Student: The target is a Sel1 repeat family protein from Thiohalobacter: MEIPDDPRFKRAVSALEQGRFQDSFALARQLAGEGDAMGMHFLGWHYHKGIGIEQNDDVAVTWWQRAAHLGCANAVKGLGWACETGRGLARDPQAAYHHYLRAIMLGDDSAREALFELALQMLPEDIKRAEAQAQTSRDE

The starting nanobody, numbered sequentially rather than by an antibody scheme, is: QLQLVESGGGLVQAGGSMRLSCAASGTLSLNRAGWHRQAPGKQRELVAKIIGDRTSYDDSVKGRFTISRDNTKNTVYLQMNSLKVEDTAVYYCAALDDSPLAKFYWGQGTQVTVSS

A model of the two together, with the target as the first chain:
Amino acid sequence: MEIPDDPRFKRAVSALEQGRFQDSFALARQLAGEGDAMGMHFLGWHYHKGIGIEQNDDVAVTWWQRAAHLGCANAVKGLGWACETGRGLARDPQAAYHHYLRAIMLGDDSAREALFELALQMLPEDIKRAEAQAQTSRDE
Amino acid sequence: QLQLVESGGGLVQAGGSMRLSCAASGTLSLNRAGWHRQAPGKQRELVAKIIGDRTSYDDSVKGRFTISRDNTKNTVYLQMNSLKVEDTAVYYCAALDDSPLAKFYWGQGTQVTVSS
Repeated sequence: MEIPDDPRFKRAVSALEQGRFQDSFALARQLAGEGDAMGMHFLGWHYHKGIGIEQNDDVAVTWWQRAAHLGCANAVKGLGWACETGRGLARDPQAAYHHYLRAIMLGDDSAREALFELALQMLPEDIKRAEAQAQTSRDE
Repeated sequence: QLQLVESGGGLVQAGGSMRLSCAASGTLSLNRAGWHRQAPGKQRELVAKIIGDRTSYDDSVKGRFTISRDNTKNTVYLQMNSLKVEDTAVYYCAALDDSPLAKFYWGQGTQVTVSS
């Protein structure tokens, strides 16, 4: 996972390593409040893990949707996970597949492993359908 | 055009060994590859996977089966030892390509029959 240049991200990571969870949460909230897409993803991740705040995947997904709208690849991967598991979004492997593909195209190469793991659990015809949908969306 | 070509299946006595091969054509990467099997009347199940250098196995084959990759031959193998009648199935290899299209490929399957 790449750490963005803004020094507040480095401070938040340092806080996490030192167990200062509310400090990390506060920095993520500040970045998200300023409209930083990676900050929104990072705040969603804090809600997802319950770091410095009560765990809540519904809230995590809300922040990931905002970050994904701004093109944040990491948040798009998070939405893929939410669709795959049904946590924060209704379970939908087809949508999860599409989200993971989009995350890869946006530059989150770590979504390849997630896509592979998901595809291994899908029927071949469902994979073909998901791939066809991704192709149509890209062409629009 | 890009495809996975399986070989090595057939008939084997219980307790015996067999090696399946899955060769990838062209530029198809096997960095993320796996083997599934489907026994008669059952759902297809993951048997083994390899992602980079990491391997993982279904509990029913752990210690008996080994997945490996030879990058010089662009081939993934499934070494199956101590075969049991319940290992009888059609075995399918699968891979997710490294290209930006991230297309998923299945082989056509190879029959493994373990006789008692």

Tutor: Every structure and outcome here is a computed prediction, not a measurement.

Student: Suppose F104W is introduced into the binder. What happens to binding?

Tutor: Predicted binding decreases. The binder's F104, in the CDR3 loop, rests against target F116, A119 and I127, and its backbone hydrogen-bonds to target E131. With tryptophan, the binder cannot be placed reliably, perhaps because the double ring is too bulky.

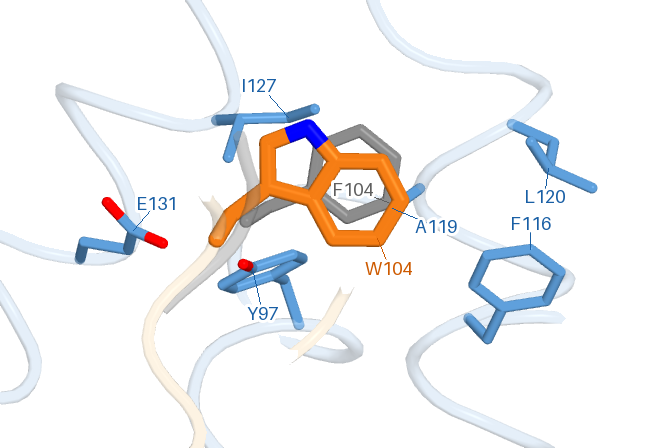
F104W is shown near F116, A119, I127 and E131, with the old side chain gray, the new one orange and target residues blue. Each close-up shows one of several predicted models, with close polar atoms joined by dashes; the text goes by what most predictions agree on, which may be fewer bonds.

Student: Is binding diminished in the I51M variant?

Tutor: No, it is predicted to be undiminished. In CDR2, isoleucine touches target E113 and F116. Methionine also reaches target E117, and binder F104 picks up target L120, but the extra contacts bring no clear benefit.

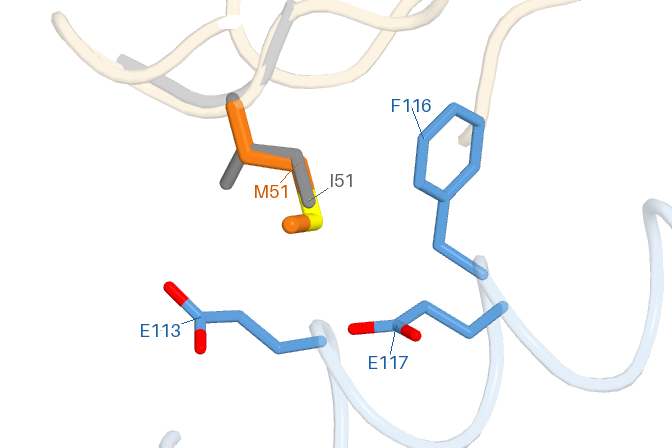
I51M is shown with target E113, F116 and E117.

Student: Estimate whether R32H improves, impairs or maintains binding.

Tutor: It likely maintains binding, as modelled. The binder's R32, in CDR1, lies against target R112 and F116, putting two positive charges close together. Histidine keeps both contacts and is mostly neutral, so removing the charge alone seems insufficient.

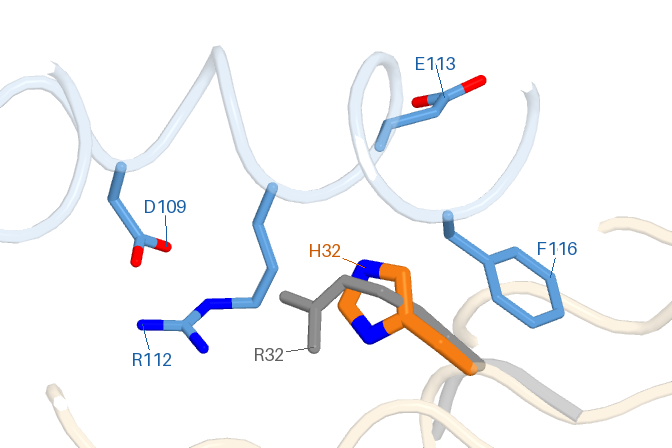
R32H is shown with target D109, R112, E113 and F116.

Student: Hypothetically, would F104A make this binder worse or better?

Tutor: Far worse, by prediction. Alanine's methyl group can hardly cover target F116, A119 and I127 as the ring does, and no dependable binding arrangement emerges. This patch appears to need a substantial nonpolar side chain.

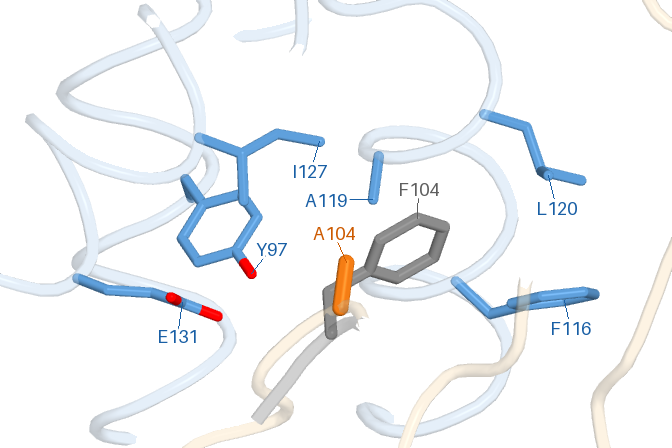
F104A is laid onto the reference's pose, near target F116, A119 and I127.

Student: Say what D98R does to the interaction.

Tutor: It loosens the predicted interaction. The binder's D98, in CDR3, hydrogen-bonds through its backbone to target R112, while the variant's placement is too uncertain to read. Swapping negative charge for positive beside that arginine plausibly causes repulsion.

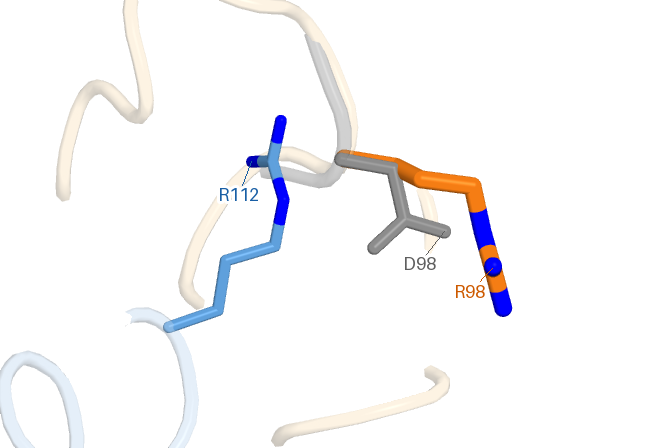
D98R is shown with target R112.

Student: What happens to binding with L101T?

Tutor: Predicted binding increases, and this variant becomes the reference. The CDR3 leucine only grazes the target's own L101 and R138, and threonine grazes just the former. A smaller, polar residue may suit such a lightly engaged position, but the contacts don't explain the gain.

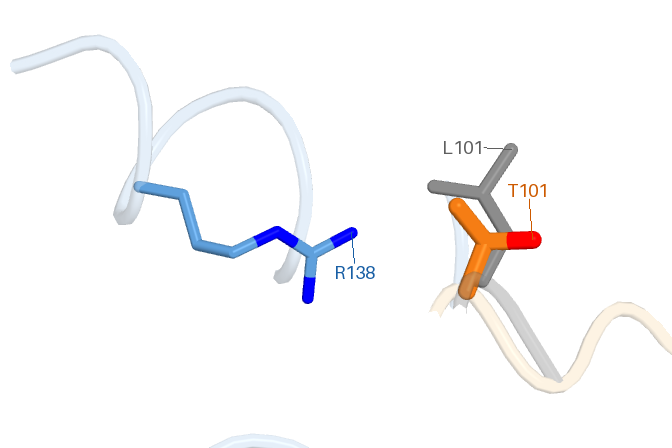
The binder's L101T is shown with target R138.

Student: Is binding diminished in the L96V variant?

Tutor: Yes, greatly diminished in the prediction. The binder's L96, in CDR3, nestles against target R112, L115 and F116; with valine there is no trustworthy fit. Valine is also hydrophobic, but it is shorter and branches nearer the backbone, so reach and shape probably matter.

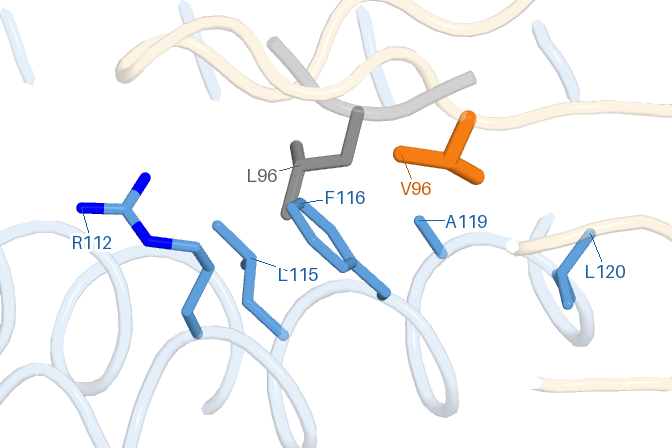
L96V is shown with target R112, L115 and F116.

Student: Estimate the effect of N31K on binding.

Tutor: It likely improves binding, as modelled, and joins L101T in the reference. Neither asparagine nor lysine at this CDR1 position touches the target consistently, so the contacts leave the improvement unexplained.

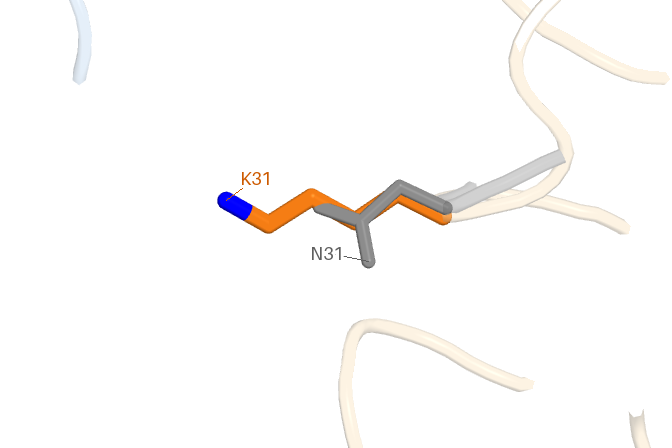
N31K is shown with no target residue close enough to draw.

Student: Would R32Y make the binder worse or better?

Tutor: Better, by prediction, and the reference takes it up. Tyrosine keeps arginine's contacts with target R112 and F116 and adds target E113, while binder K49 settles against target E117. Since histidine makes little difference, the benefit may come from pairing loss of charge with a larger aromatic surface.

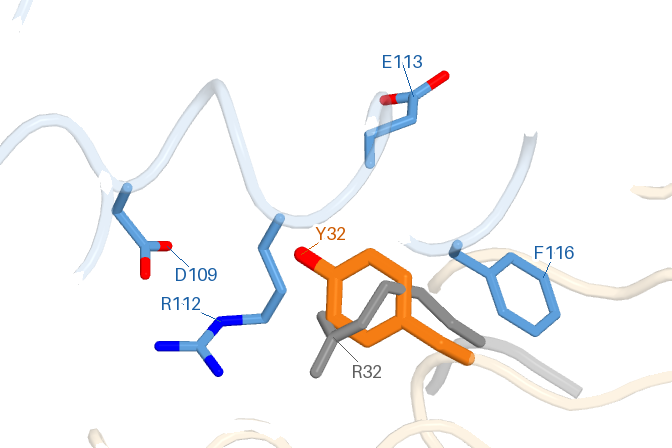
R32Y is shown with target R112, E113 and F116.

Student: Say what P100A does to the interaction.

Tutor: Nothing notable; the predicted interaction holds. This CDR3 proline brushes target I104, M105 and R112, and alanine still brushes the first two. Proline's rigid ring seems dispensable here, though the reference keeps it.

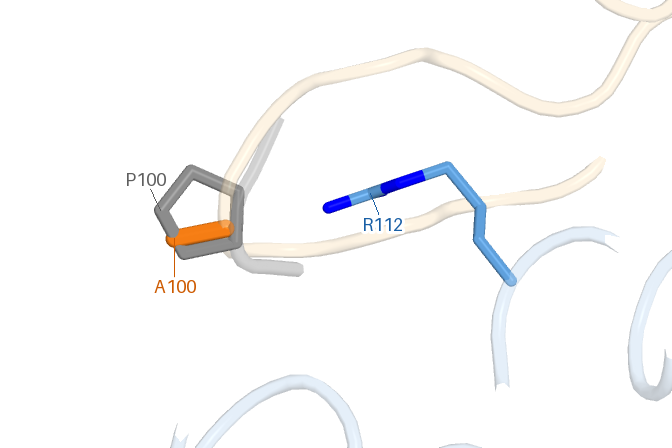
P100A is shown with target R112.

Student: Suppose Y32V is introduced. What happens?

Tutor: Predicted binding decreases sharply. Valine keeps target F116 but loses R112 and E113. Elsewhere, binder H36 loses its hydrogen bond to the backbone of target L120, binder K49 leaves that leucine, and binder I51 leaves target F116. A new salt bridge from binder K49 to target E113 and contact between binder A94 and target F116 don't compensate. The short side chain apparently lets the wider interface shift.

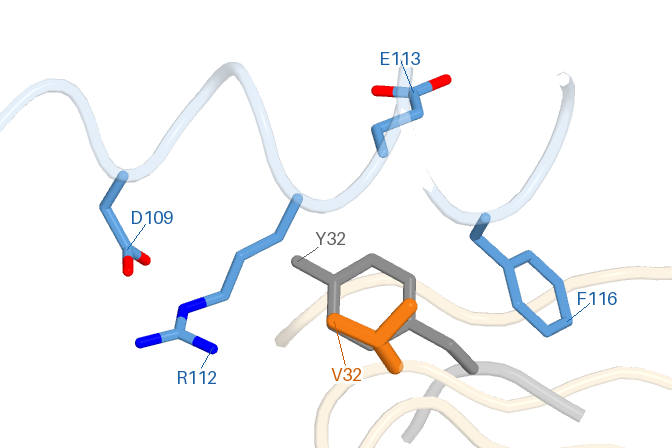
Y32V is shown with target R112, E113 and F116.

Student: Does A102D diminish binding?

Tutor: Yes, it is predicted to be much diminished. This CDR3 alanine skims target Y97, L101, I104, R112, L115 and E131. Aspartate presses on target I104 and forms a salt bridge with target R112, but binder D97 loses its backbone hydrogen bond to that arginine, and binder K49 loses packing against target E117 and L120. Putting a charge in partly nonpolar surroundings may cost more than the salt bridge repays.

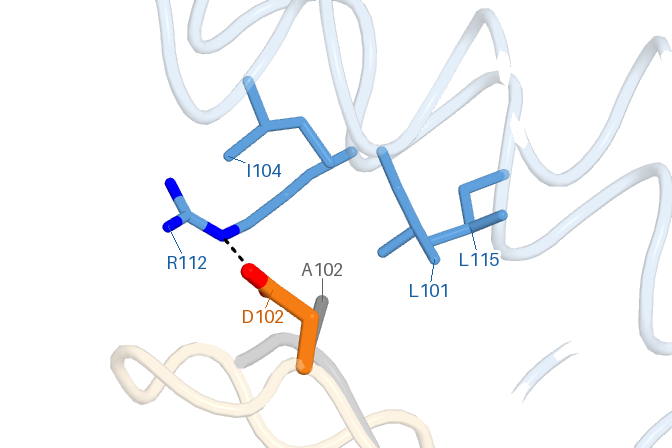
A102D is shown with target L101, I104, R112 and L115.

Student: Estimate whether F104Y improves, impairs or maintains binding.

Tutor: It is expected to maintain it. In the current reference, F104 touches target F116, A119, L120 and I127. Tyrosine keeps all but L120, along with the backbone hydrogen bond to target E131, and binder R44 gains contact with target P124. The added hydroxyl seems tolerated without helping.

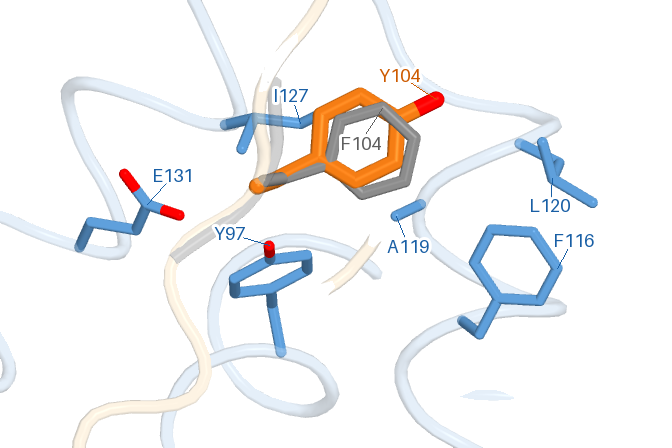
F104Y is shown with target F116, A119, L120, I127 and E131.

Student: Hypothetically, is S99N worse or better?

Tutor: Neither, in the prediction. Serine and asparagine at this CDR3 position both hydrogen-bond to target R112 through the backbone, which probably explains why the replacement matters so little.

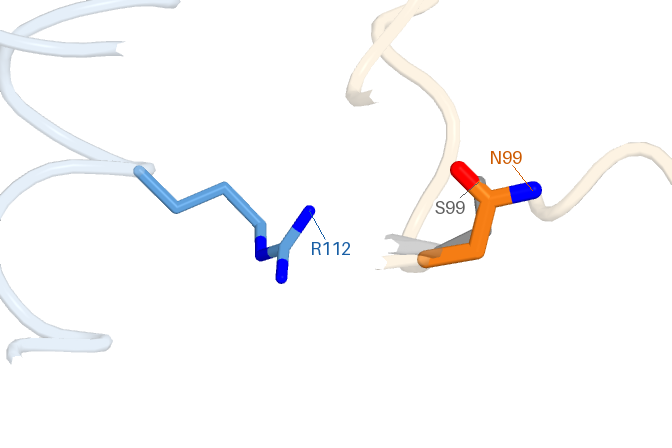
S99N is shown with target R112.

Student: Say what L28A does to the interaction.

Tutor: The modelled interaction holds. Neither side chain at this CDR1 position makes lasting contact with the target. Binder K49 loses its packing against target E117, at no evident cost.

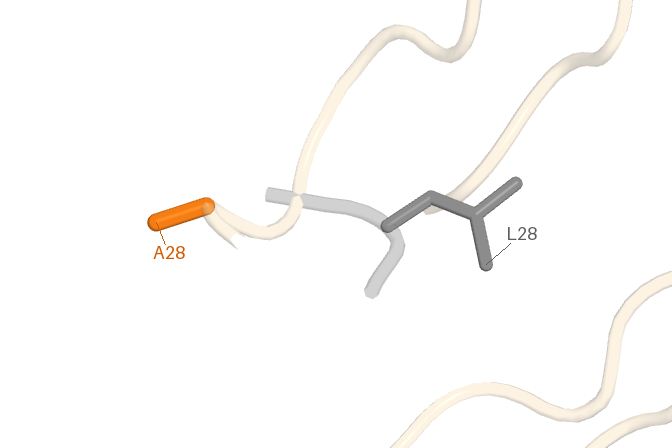
L28A is shown with the old binder laid onto the new pose and no target residue near enough to draw.

Student: What happens to binding with F104M?

Tutor: Predicted binding stays put, so phenylalanine remains. Methionine gives up target L120 but still covers target F116, A119 and I127, with the backbone bond to E131 intact. Taken with tyrosine, alanine and tryptophan, this suggests that suitable nonpolar bulk matters more than aromaticity.

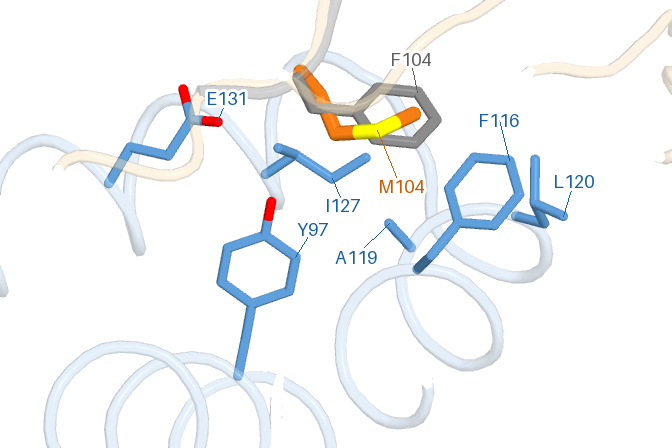
F104M is shown with target F116, A119, L120, I127 and E131.

Student: Is binding diminished in the G34L variant?

Tutor: Yes, severely, as computed. This CDR1 glycine only just meets target F116. Leucine lies against target F116 and L120, but binder H36 loses packing with that L120, and binder K49 with target E117. The added bulk probably crowds out its neighbours' contacts.

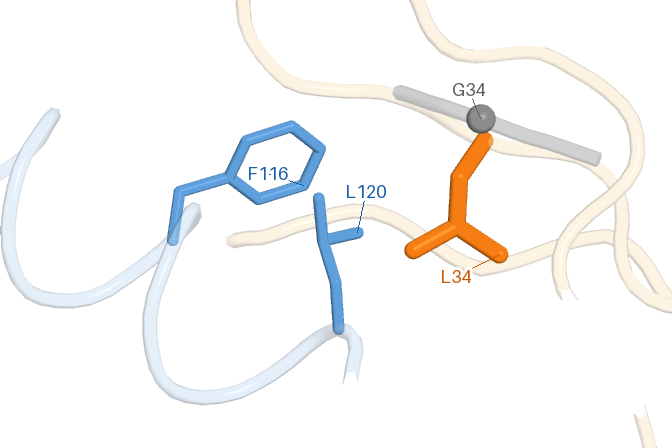
G34L is shown with target F116 and L120.

Student: Which design is best overall?

Tutor: L101T+N31K+R32Y, which is predicted to bind far better than the start, with moderate confidence in its interface. Its sequence is: QLQLVESGGGLVQAGGSMRLSCAASGTLSLKYAGWHRQAPGKQRELVAKIIGDRTSYDDSVKGRFTISRDNTKNTVYLQMNSLKVEDTAVYYCAALDDSPTAKFYWGQGTQVTVSS

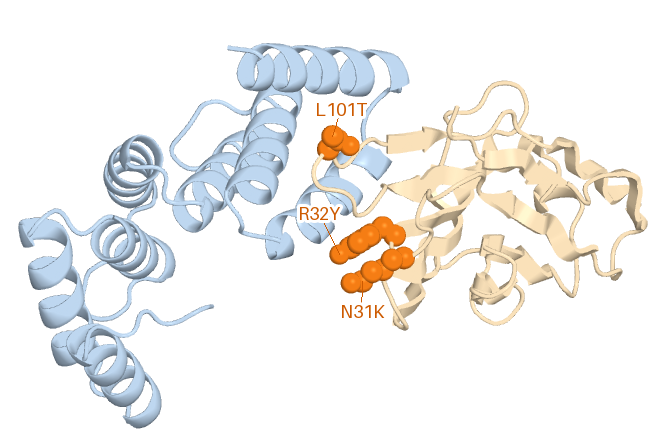
The final complex is shown with the target pale blue, the binder pale orange and the side chains that differ from the start as orange spheres.

Student: What does this target want from a binder?

Tutor: The predictions favor well-fitted cover for the target's helical surface around R112, F116 and L120. On the binder, that means tyrosine at 32, leucine at 96, and phenylalanine, tyrosine or methionine at 104. Threonine at 101 and lysine at 31 are also favored, for unclear reasons.

Around that core, binder H36 and L46 meet target L120, binder I51 meets target E113 and F116, and binder W106 meets target P124. Binder K49 and R54 form salt bridges with target E117 and E113 respectively, while the CDR3 backbone hydrogen-bonds to target R112 and E131. No variant replaces those framework or salt-bridging residues, so their importance rests on contacts alone.

The predictions disfavor valine at binder positions 32 or 96, alanine or tryptophan at 104, bulk at 34, positive charge at 98 and negative charge at 102. An added contact, even a salt bridge, seems a poor trade when it unsettles those already there.